# Sequential Redesign of a Minibinder against a DUF4625 Domain-Containing Protein

The target is a DUF4625 domain-containing protein from Chitinophagaceae, and the binder is a minibinder of 81 residues.

Target sequence: MKCILTIASLLFLAACSKHSGDVAPTETPSATLTVLAPTTGATYRNGDTVWIKATAIAPANIHGYEVSINPAGDSTKLFSAHVHDHNDTLQINQYWVNDRTGVSNLEARILLTLDHEGHTLERVVPIGTR

Starting binder sequence: MTDEERAEKNYQQYLRAKREGNEEMAQQAFIQVMSFDDEAGAFFFDAVKENGRLMFYDEEDDEYYSFSEAEQEFERRQRAQ

The predicted pose of the binder on its target:
Amino acid sequence: MKCILTIASLLFLAACSKHSGDVAPTETPSATLTVLAPTTGATYRNGDTVWIKATAIAPANIHGYEVSINPAGDSTKLFSAHVHDHNDTLQINQYWVNDRTGVSNLEARILLTLDHEGHTLERVVPIGTR
Amino acid sequence: MTDEERAEKNYQQYLRAKREGNEEMAQQAFIQVMSFDDEAGAFFFDAVKENGRLMFYDEEDDEYYSFSEAEQEFERRQRAQ
């Protein structure tokens, strides 16, 4: 039995109900996720290697990441990889060999799990096949 | 594509990287194999990185494996089935 931390996308919506009158400043996430590859709008032929590369930096240890690709408008993953990477600086490297024929619109996704509380940070990069 | 077809594709990517001697791509493909949640491969490990080192953790046995150890253990478990 494996304990997989894929539940980072849970359900903290209920905590957002207390503000009235003056809007308190919302604290921004302190983590930075910089995507090095793929480039927005890059296209790939059947058989091309699609590298997904990123750097993440946070003031406290990040708990890990998941990289995935899905067709635009469809949550079905064409691939995914996750790593429990406990560090305040992460180097993310993954690849997918494009097995699709023809033109399609895809999304490359990088999701950080920032803590044990389910906070996340995500980048989505549109790409295509040709 | 069925879950079984995707799992097989992930494993074939890993095998190709190994045949080509590309250890970086083999590690990344192995992480993909371990990240897939259907029963292809029988016993999955969690990819864990500590102090910059990639390891594979089996929560059931509380064992940490290096990449090479995880490859051997994965292959051993496949043969035992």
């Amino acid at each position: 039995m494996k304990c997989i931390l894929t539940i980072a996308s849970l359900l903290f919506l209920a905590a957002c109900s207390k503000h009235s009158g003056d809007v308190a400043p919302t604290e921004t996430p302190s983590a930075t996720l910089t995507v090095l590859a793929p480039t927005t709008g890059a296209t790939y032929r059947n058989g091309d290697t699609v590298w997904i590369k990123a750097t993440a930096i946070a003031p406290a240890n990040i708990h890990g990441y998941e990289v995935s690709i899905n067709p635009a408008g469809d949550s079905t993953k064409l691939f995914s990889a996750h790593v429990h990477d406990h560090n305040d600086t992460l180097q993310i490297n993954q690849y997918w060999v494009n097995d699709r024929t023809g033109v399609s619109n895809l999304e490359a996704r990088i999701l950080l799990t920032l803590d044990h509380e389910g906070h996340t940070l995500e980048r989505v990069v549109p790409i295509g096949t040709r | 594509m069925t879950d079984e077809e995707r799992a097989e594709k992930n494993y074939q990517q890993y095998l190709r990287a190994k045949r080509e001697g590309n250890e970086e791509m083999a590690q990344q493909a192995f992480i993909q194999v371990m990240s897939f949640d259907d029963e292809a491969g029988a016993f999955f490990f969690d990819a864990v990185k500590e102090n910059g080192r990639l390891m594979f953790y089996d929560e059931e046995d509380d064992e940490y494996y290096s990449f090479s150890e995880a490859e051997q253990e994965f292959e051993r478990r496949q043969r035992a089935q």

Both the structures and the changes in binding reported here are computed, by a model that scores predicted interfaces, and none has been measured.

1. The first design carries one mutation, Met25Ile, in the second helix of the binder. It is predicted to bind the target far less avidly than the parent sequence, here the starting design, and is not carried forward. In the parent, Met25 packs against Trp51 and Tyr95 of the target, and its backbone hydrogen-bonds to Tyr95. With isoleucine the model no longer gives a reliable arrangement, so the new contacts cannot be read. A plausible reason is shape: isoleucine is shorter and branched next to the backbone, and may fill the space beside the two aromatic rings less well.

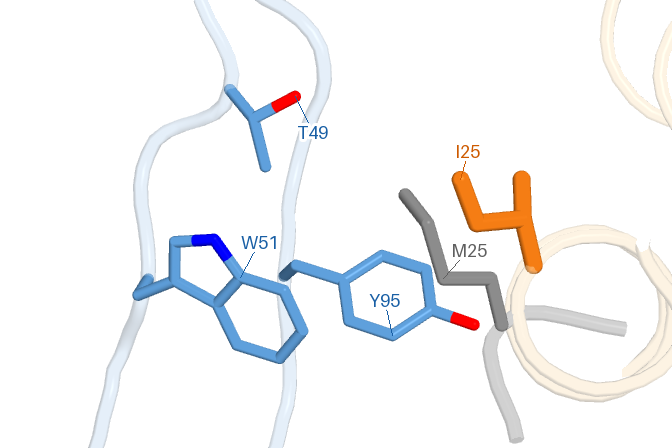
Close-up of Met25Ile with target residues Thr49, Trp51 and Tyr95 (old side chain gray, new one orange, target blue). Here and below, any dashes link polar atoms that lie close in one sampled model; the text goes by what most predictions agree on, which may be fewer bonds.

2. Lys9Ile + Glu60Leu: predicted to be a worse binder than the parent sequence, which is retained. Lys9, in the first helix, forms a salt bridge with the target's Asp99 and hydrogen-bonds to the backbone of Val97. Ile9 only grazes Asp99. Residue 60 lies in a loop and has no steady target contact before or after. The pose also shifts: the binder's Gln13 loses its hydrogen bond to the Val97 backbone, while Gln28 gains one to the backbone of Asn93. The loss of a positive charge facing Asp99 probably contributes, although the two mutations are not separated.

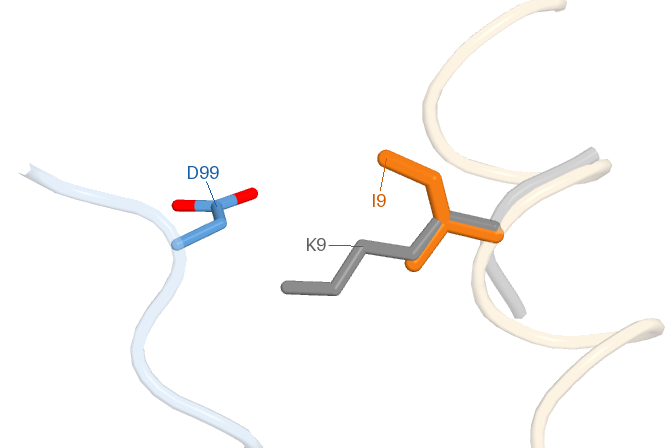
Close-up of Lys9Ile with target residue Asp99, the old binder laid onto the new pose.

3. The next design combines Glu24Leu + Gln32Leu, both in the second helix. On balance it looks like a large step backward in predicted binding, and the parent sequence stands. Glu24 has no steady target contact. Gln32 packs on Phe79, hydrogen-bonds to Gln94 and also reaches the backbone of Tyr95, all on the target. Leucine cannot make such hydrogen bonds, which may explain part of the loss. The predicted complex is too uncertain to show what replaces them, and the share of each mutation remains unknown.

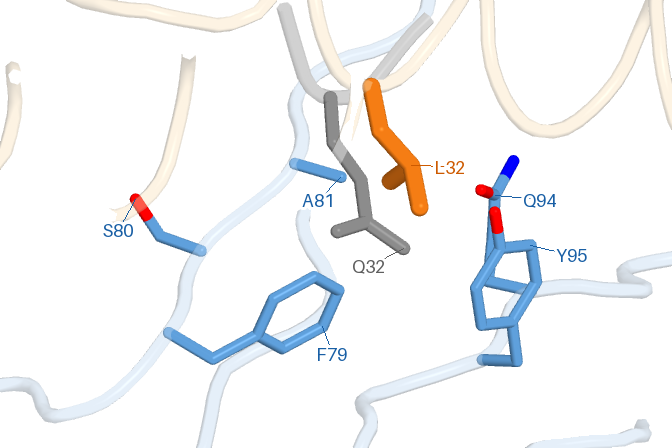
Close-up of Gln32Leu with target residues Phe79, Ser80, Ala81, Gln94 and Tyr95.

4. Asn10Ala alters a single residue of the first helix. The predicted affinity of this variant, set against the parent sequence, comes out ahead, and it becomes the new parent. Neither Asn10 nor Ala10 has a steady contact with the target. The visible change is nearby, where the binder's Arg6 now packs on Lys77 and Leu78 of the target. Alanine favors helices more than asparagine does, so a steadier helix may help, but the contacts alone do not establish this.

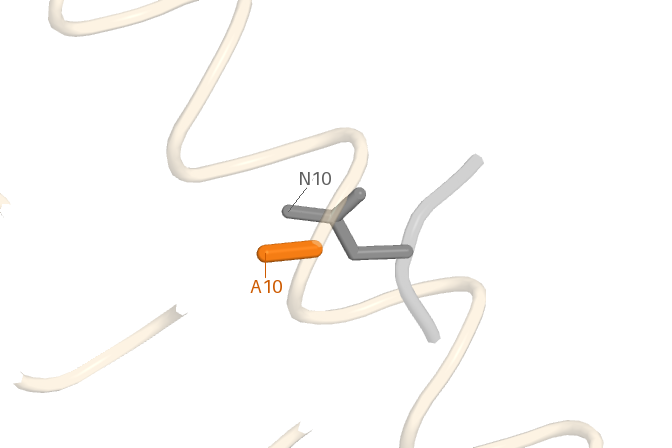
Close-up of Asn10Ala, with no target residue close enough to be drawn.

5. Variant Ile31Leu + Asp46Phe: predicted target affinity versus the parent sequence, much lower. Neither mutation is kept. Ile31, in the second helix, packs on the target's Val83, and Asp46, at the start of the binder's first strand, lightly touches His84. No dependable pose is predicted for the double mutant, so its contacts stay unknown. Phenylalanine is far bulkier than aspartate and lacks its charge, which may disturb the edge near His84, but the leucine could equally be at fault.

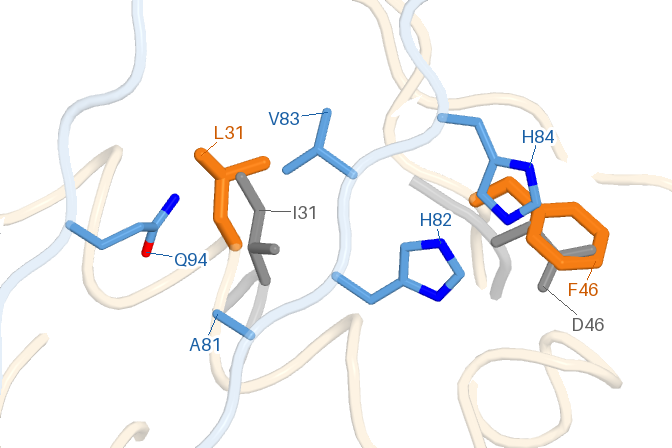
Close-up of Ile31Leu and Asp46Phe with target residues Ala81, His82, Val83, His84 and Gln94.

6. The double mutant Ile31Tyr + Phe44Val returns to position 31 and adds a loop residue. It is expected to bind the target far less avidly than the parent sequence, which is unchanged. Ile31 again starts from its packing on Val83, while Phe44 has no steady target contact. The model does not settle on a trustworthy complex. Tyrosine is much larger than isoleucine and may not fit against Val83, though the loss of Phe44 could also matter, perhaps within the binder itself.

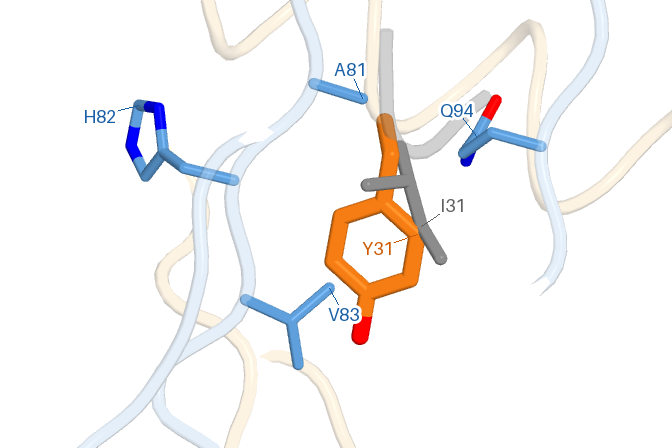
Close-up of Ile31Tyr with target residues Ala81, His82, Val83 and Gln94, the variant laid onto the earlier design's pose.

7. Glu39Ile + Lys49Asn: a worse binder than the parent sequence, according to the prediction. Residue 39 is in a loop without steady target contact in either form. Lys49, in the first strand, pairs through its backbone with His84 and His86 of the target and packs on Asp85. Asn49 keeps the pairing with His84 and the packing on Asp85, loses the pairing with His86, and gains a backbone hydrogen bond to Asn87. Losing the lysine's positive charge beside Asp85 may weaken the interface, but Glu39Ile cannot be excluded as a cause.

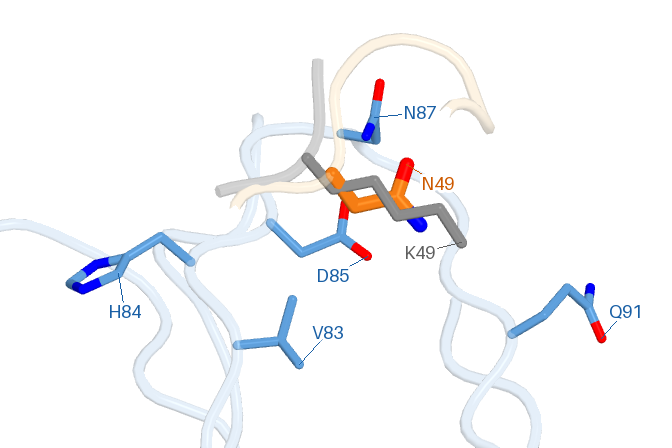
Close-up of Lys49Asn with target residues Val83, His84, Asp85, Asn87 and Gln91.

8. Lys9Met + Glu60Asn revisits the two positions of the second design. It looks like a step backward in predicted binding, and the parent sequence is retained. Met9 still packs on the target's Asp99, but the salt bridge and the hydrogen bond to the Val97 backbone are gone. Gln13 of the binder again loses its own bond to that backbone. Residue 60 remains without steady target contact. As with isoleucine, an uncharged side chain facing an aspartate is the likeliest weakness, with the same reservation about the paired mutation.

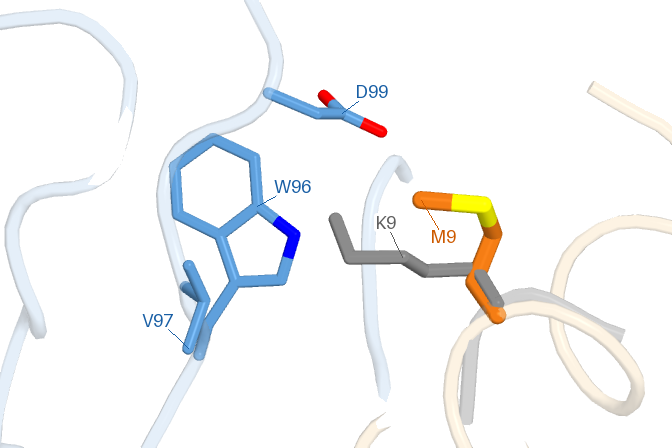
Close-up of Lys9Met with target residues Trp96, Val97 and Asp99.

9. Ile31Val is the most conservative change tried at this position. The predicted affinity of the variant, set against the parent sequence, comes out about even, so the parent is kept. Where Ile31 packs on Val83, Val31 makes only light contact with Ala81, His82, Val83 and Gln94 of the target. Elsewhere, Lys9 loses its hydrogen bond to the Val97 backbone and Lys49 its pairing with His86, while Gln28 gains a bond to the Asn93 backbone. Valine is only slightly smaller and equally nonpolar, which may be why the change is tolerated.

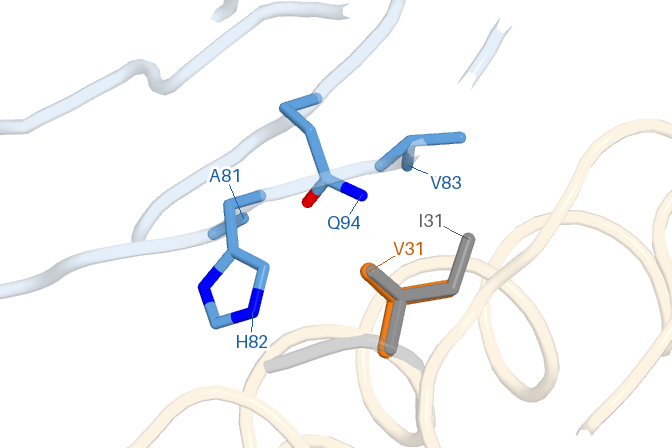
Close-up of Ile31Val with target residues Ala81, His82, Val83 and Gln94.

10. Variant Phe36Tyr: predicted target affinity versus the parent sequence, similar. It does not replace the parent. Phe36, in a loop, scarcely meets the target's Ser80. Tyr36 packs on Phe79 and hydrogen-bonds to the backbone of Ser80, as its added hydroxyl permits. The pose shifts, however, and Arg6 gives up its packing on Lys77 and Gln28 its packing on Trp51, although Gln28 gains a hydrogen bond to Gln94. These losses may offset the local gain.

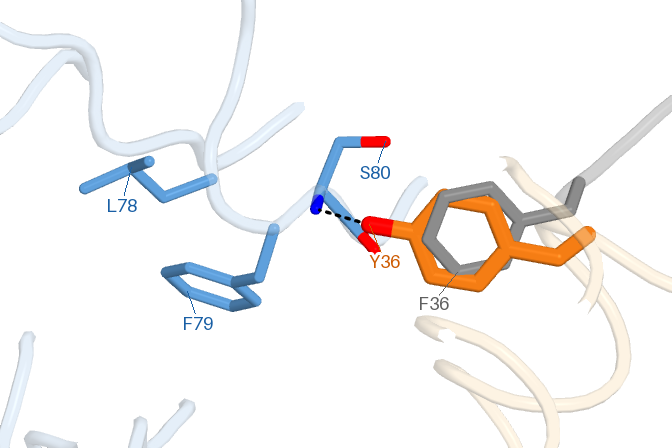
Close-up of Phe36Tyr with target residues Leu78, Phe79 and Ser80.

11. Ala29Val + Phe36Gln pairs a residue of the second helix with the same loop position. The design should bind the target far less avidly than the parent sequence, by the model's estimate, and is set aside. Both original residues contact the target only lightly, Ala29 at Tyr95 and Phe36 at Ser80. No pose can be relied on for the mutant. Glutamine removes the aromatic ring that tyrosine preserves, a possible reason for the loss, but valine's extra bulk at position 29 is just as open to suspicion.

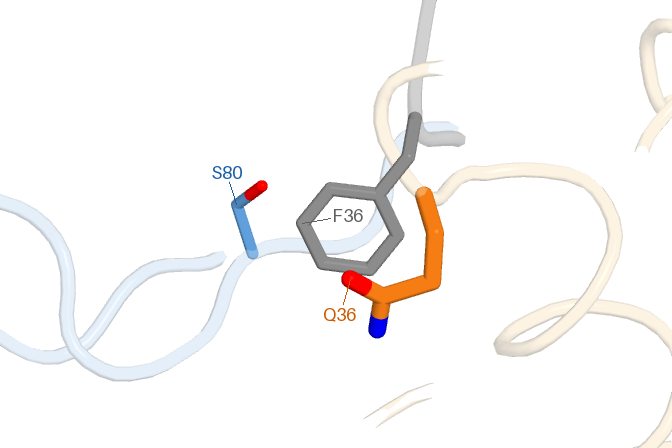
Close-up of Phe36Gln with target residue Ser80.

12. Ala29Ile + Glu50Ala: a much worse binder, the model predicts, than the parent sequence. Ala29 lightly touches the target's Tyr95. Glu50, in the first strand, hydrogen-bonds to His86 and packs on it, and alanine cannot form that bond. The complex is again predicted without confidence. Isoleucine is considerably larger than alanine and may crowd the helix against Tyr95, but this design alone does not separate the two effects.

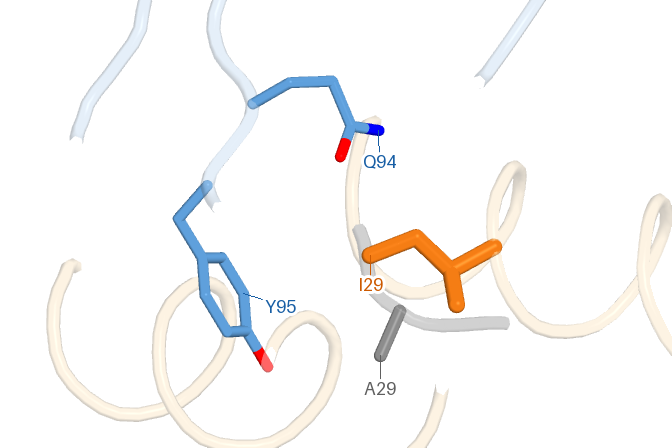
Close-up of Ala29Ile with target residues Gln94 and Tyr95, the variant laid onto the earlier design's pose.

13. Ser35Asn changes a loop residue. In predicted binding it looks like a wash, and the parent sequence remains. Ser35 packs on Ala81 and His82 of the target and hydrogen-bonds to the backbone of His82. Asn35, also polar, keeps that bond and the packing on His82. Further away, Arg6 loses its contacts with Lys77 and Gln28 its packing on Trp51, while Gln28 gains a hydrogen bond to Gln94 and the binder's Asn51 pairs with the backbone of His86. Retention of the local hydrogen bond fits the near-neutral result.

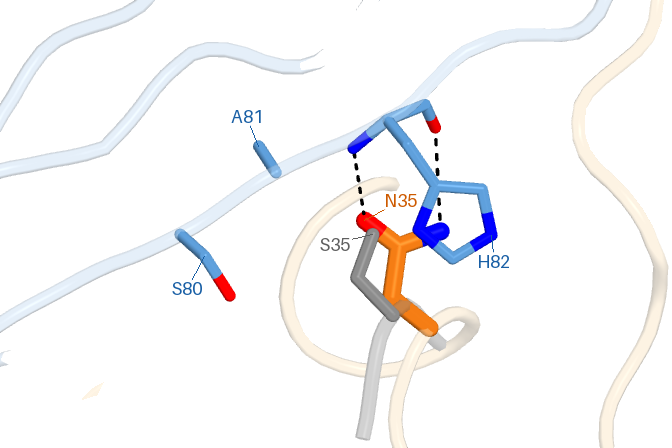
Close-up of Ser35Asn with target residues Ser80, Ala81 and His82.

14. Gln13Leu + Gln28Leu replaces two glutamines, one in each of the first two helices. The predicted affinity of this variant, set against the parent sequence, comes out ahead, and both mutations enter the new parent. Gln13 packs on Tyr95 and Val97 of the target and bonds to the Val97 backbone; Leu13 keeps only the packing on Val97. Leu28 retains the contacts of Gln28 with Trp51, Asn93 and Tyr95, and adds packing on Gln94. Lys9 loses its bond to the Val97 backbone but holds its salt bridge. Nonpolar side chains probably suit this partly greasy surface, though the two contributions are not resolved here.

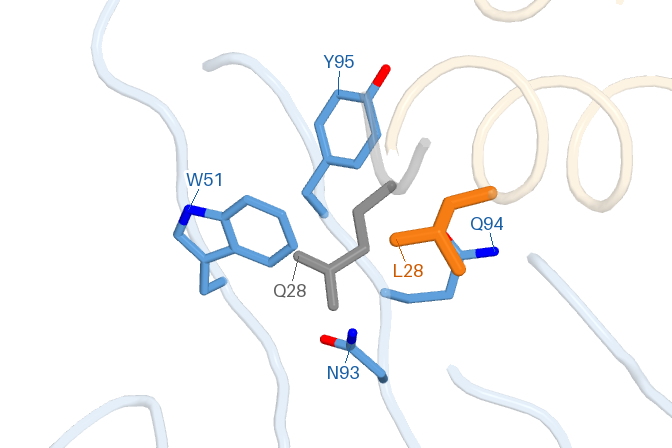
Close-up of Gln28Leu with target residues Trp51, Asn93, Gln94 and Tyr95.

15. Variant Glu39Tyr: predicted target affinity versus the parent sequence, similar. The parent is kept. Neither glutamate nor tyrosine makes a steady target contact from this loop position, and although the pose shifts, no other contact is clearly gained or lost. A side chain that stays away from the target would be expected to matter little.

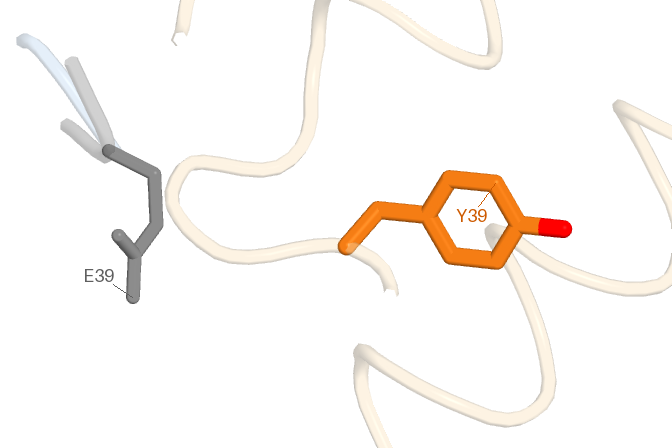
Close-up of Glu39Tyr, the old binder laid onto the new pose, with no target residue close enough to be drawn.

16. Leu28His tests position 28 alone. The mutant is predicted to bind the target less avidly than the parent sequence, so leucine stays. His28 still packs on Trp51, Asn93, Gln94 and Tyr95, and even gains a hydrogen bond to the Asn93 backbone, while Gln32 loses its packing on Gln94. Histidine is more polar than leucine, and the cost of burying it may outweigh the added bond.

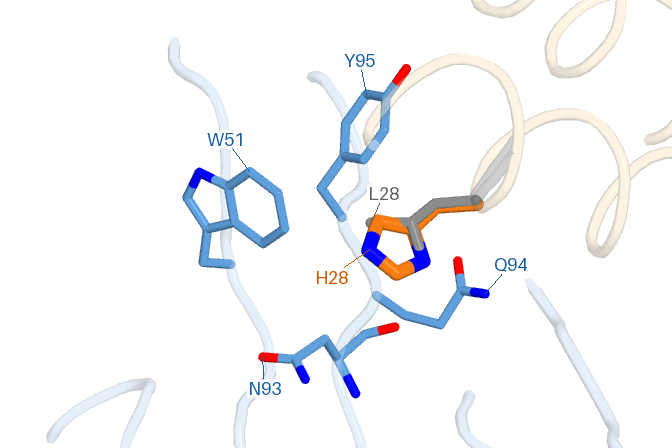
Close-up of Leu28His with target residues Trp51, Asn93, Gln94 and Tyr95.

17. Arg6Ile: no real change in predicted binding relative to the parent sequence, which is retained. Arg6, in the first helix, hydrogen-bonds to the backbone of the target's Lys77 and packs on Lys77, Leu78 and Phe79. Ile6 keeps only the packing on Leu78, and Ser35 gains a hydrogen bond to His82. Removing arginine's positive charge from the neighborhood of Lys77 may compensate for the lost contacts.

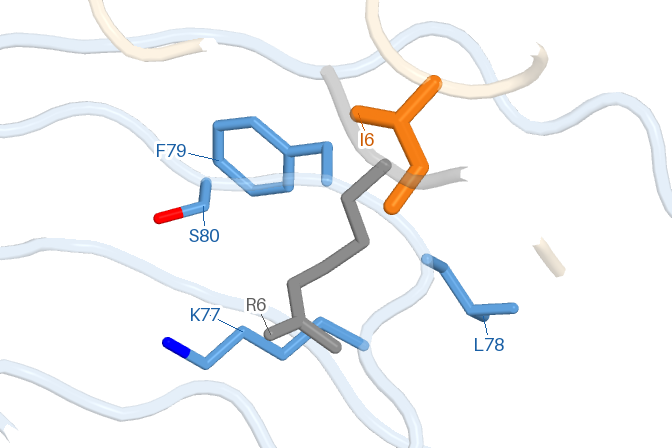
Close-up of Arg6Ile with target residues Lys77, Leu78, Phe79 and Ser80.

18. Glu50Ser isolates a position previously changed only in a pair. On balance the design looks like neither a gain nor a loss in predicted binding, and the parent sequence stands. Glu50's hydrogen bond to His86 and its packing there disappear, and Ser50 has no steady target contact. The binder's Asp37 now forms a salt bridge with the target's Lys77, but also lies near the like charge of the target's Glu66. The new salt bridge may make up for the lost bond.

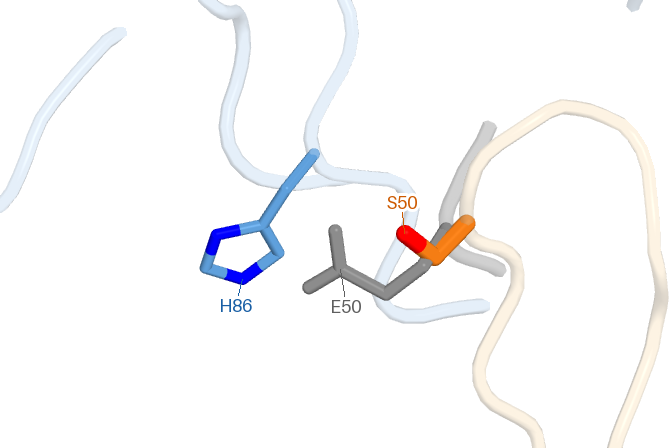
Close-up of Glu50Ser with target residue His86.

19. Ser35Thr + Lys49Ile joins a loop change to one in the first strand. The predicted affinity of this variant, set against the parent sequence, comes out far behind, and neither mutation is kept. Ser35 starts with its contacts to Ala81 and His82, and Lys49 with its backbone pairing to His84 and His86 and its packing on Asp85. The mutant yields no dependable complex. Isoleucine removes the positive charge near Asp85, a likely weakness, but threonine's part is unresolved.

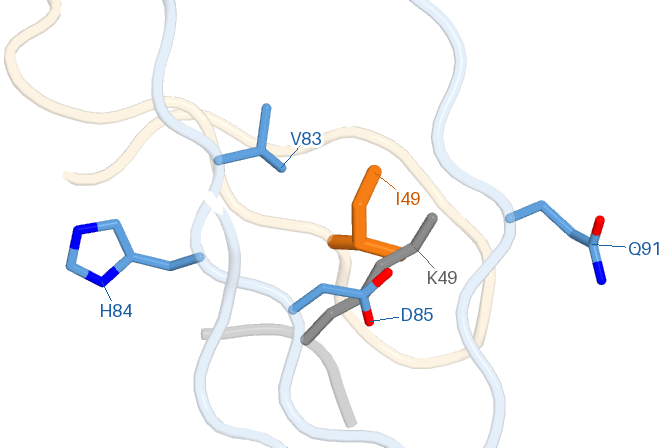
Close-up of Lys49Ile with target residues Val83, His84, Asp85 and Gln91.

The best design overall is therefore the parent sequence of the last trials, which carries Asn10Ala + Gln13Leu + Gln28Leu and is predicted to bind far better than the starting design.

Final binder sequence: MTDEERAEKAYQLYLRAKREGNEEMAQLAFIQVMSFDDEAGAFFFDAVKENGRLMFYDEEDDEYYSFSEAEQEFERRQRAQ

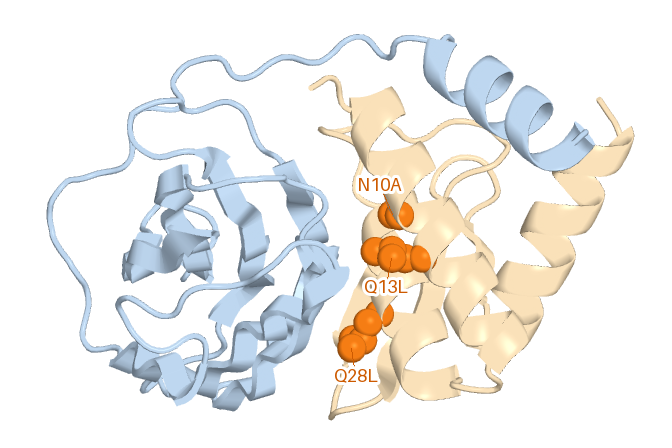
The whole final complex, target pale blue and binder pale orange, with the side chains that differ from the start shown as orange spheres.

Taken together, the predictions favor a binder that sets nonpolar side chains of its second helix against the target's Trp51, Tyr95 and Val83. Position 25 favors methionine over isoleucine. Position 28 favors leucine over histidine, and probably over glutamine, although that gain arrives together with Gln13Leu. Position 31 accepts isoleucine or valine; leucine and tyrosine appear only in failing pairs. Position 29 is best left as a small alanine, since both larger replacements belong to losing pairs.

Charge and polarity matter around this core. Lysine at position 9 suits Asp99, and lysine at position 49 suits Asp85; every uncharged substitute is predicted to do worse, always with a second mutation present. Glutamine at position 32 is worth keeping for its hydrogen bonds to Gln94 and the Tyr95 backbone, with similar doubt. Position 35 tolerates serine or asparagine.

Other positions are more permissive. Arg6 and Glu50 can each be replaced without a predicted loss, despite their contacts, and Phe36 can become tyrosine. Asn10Ala shows that a residue without target contact can still improve the prediction. The main things to avoid are added bulk in the tightly packed second helix, polar groups at position 28, and the loss of positive charge opposite the target's aspartates.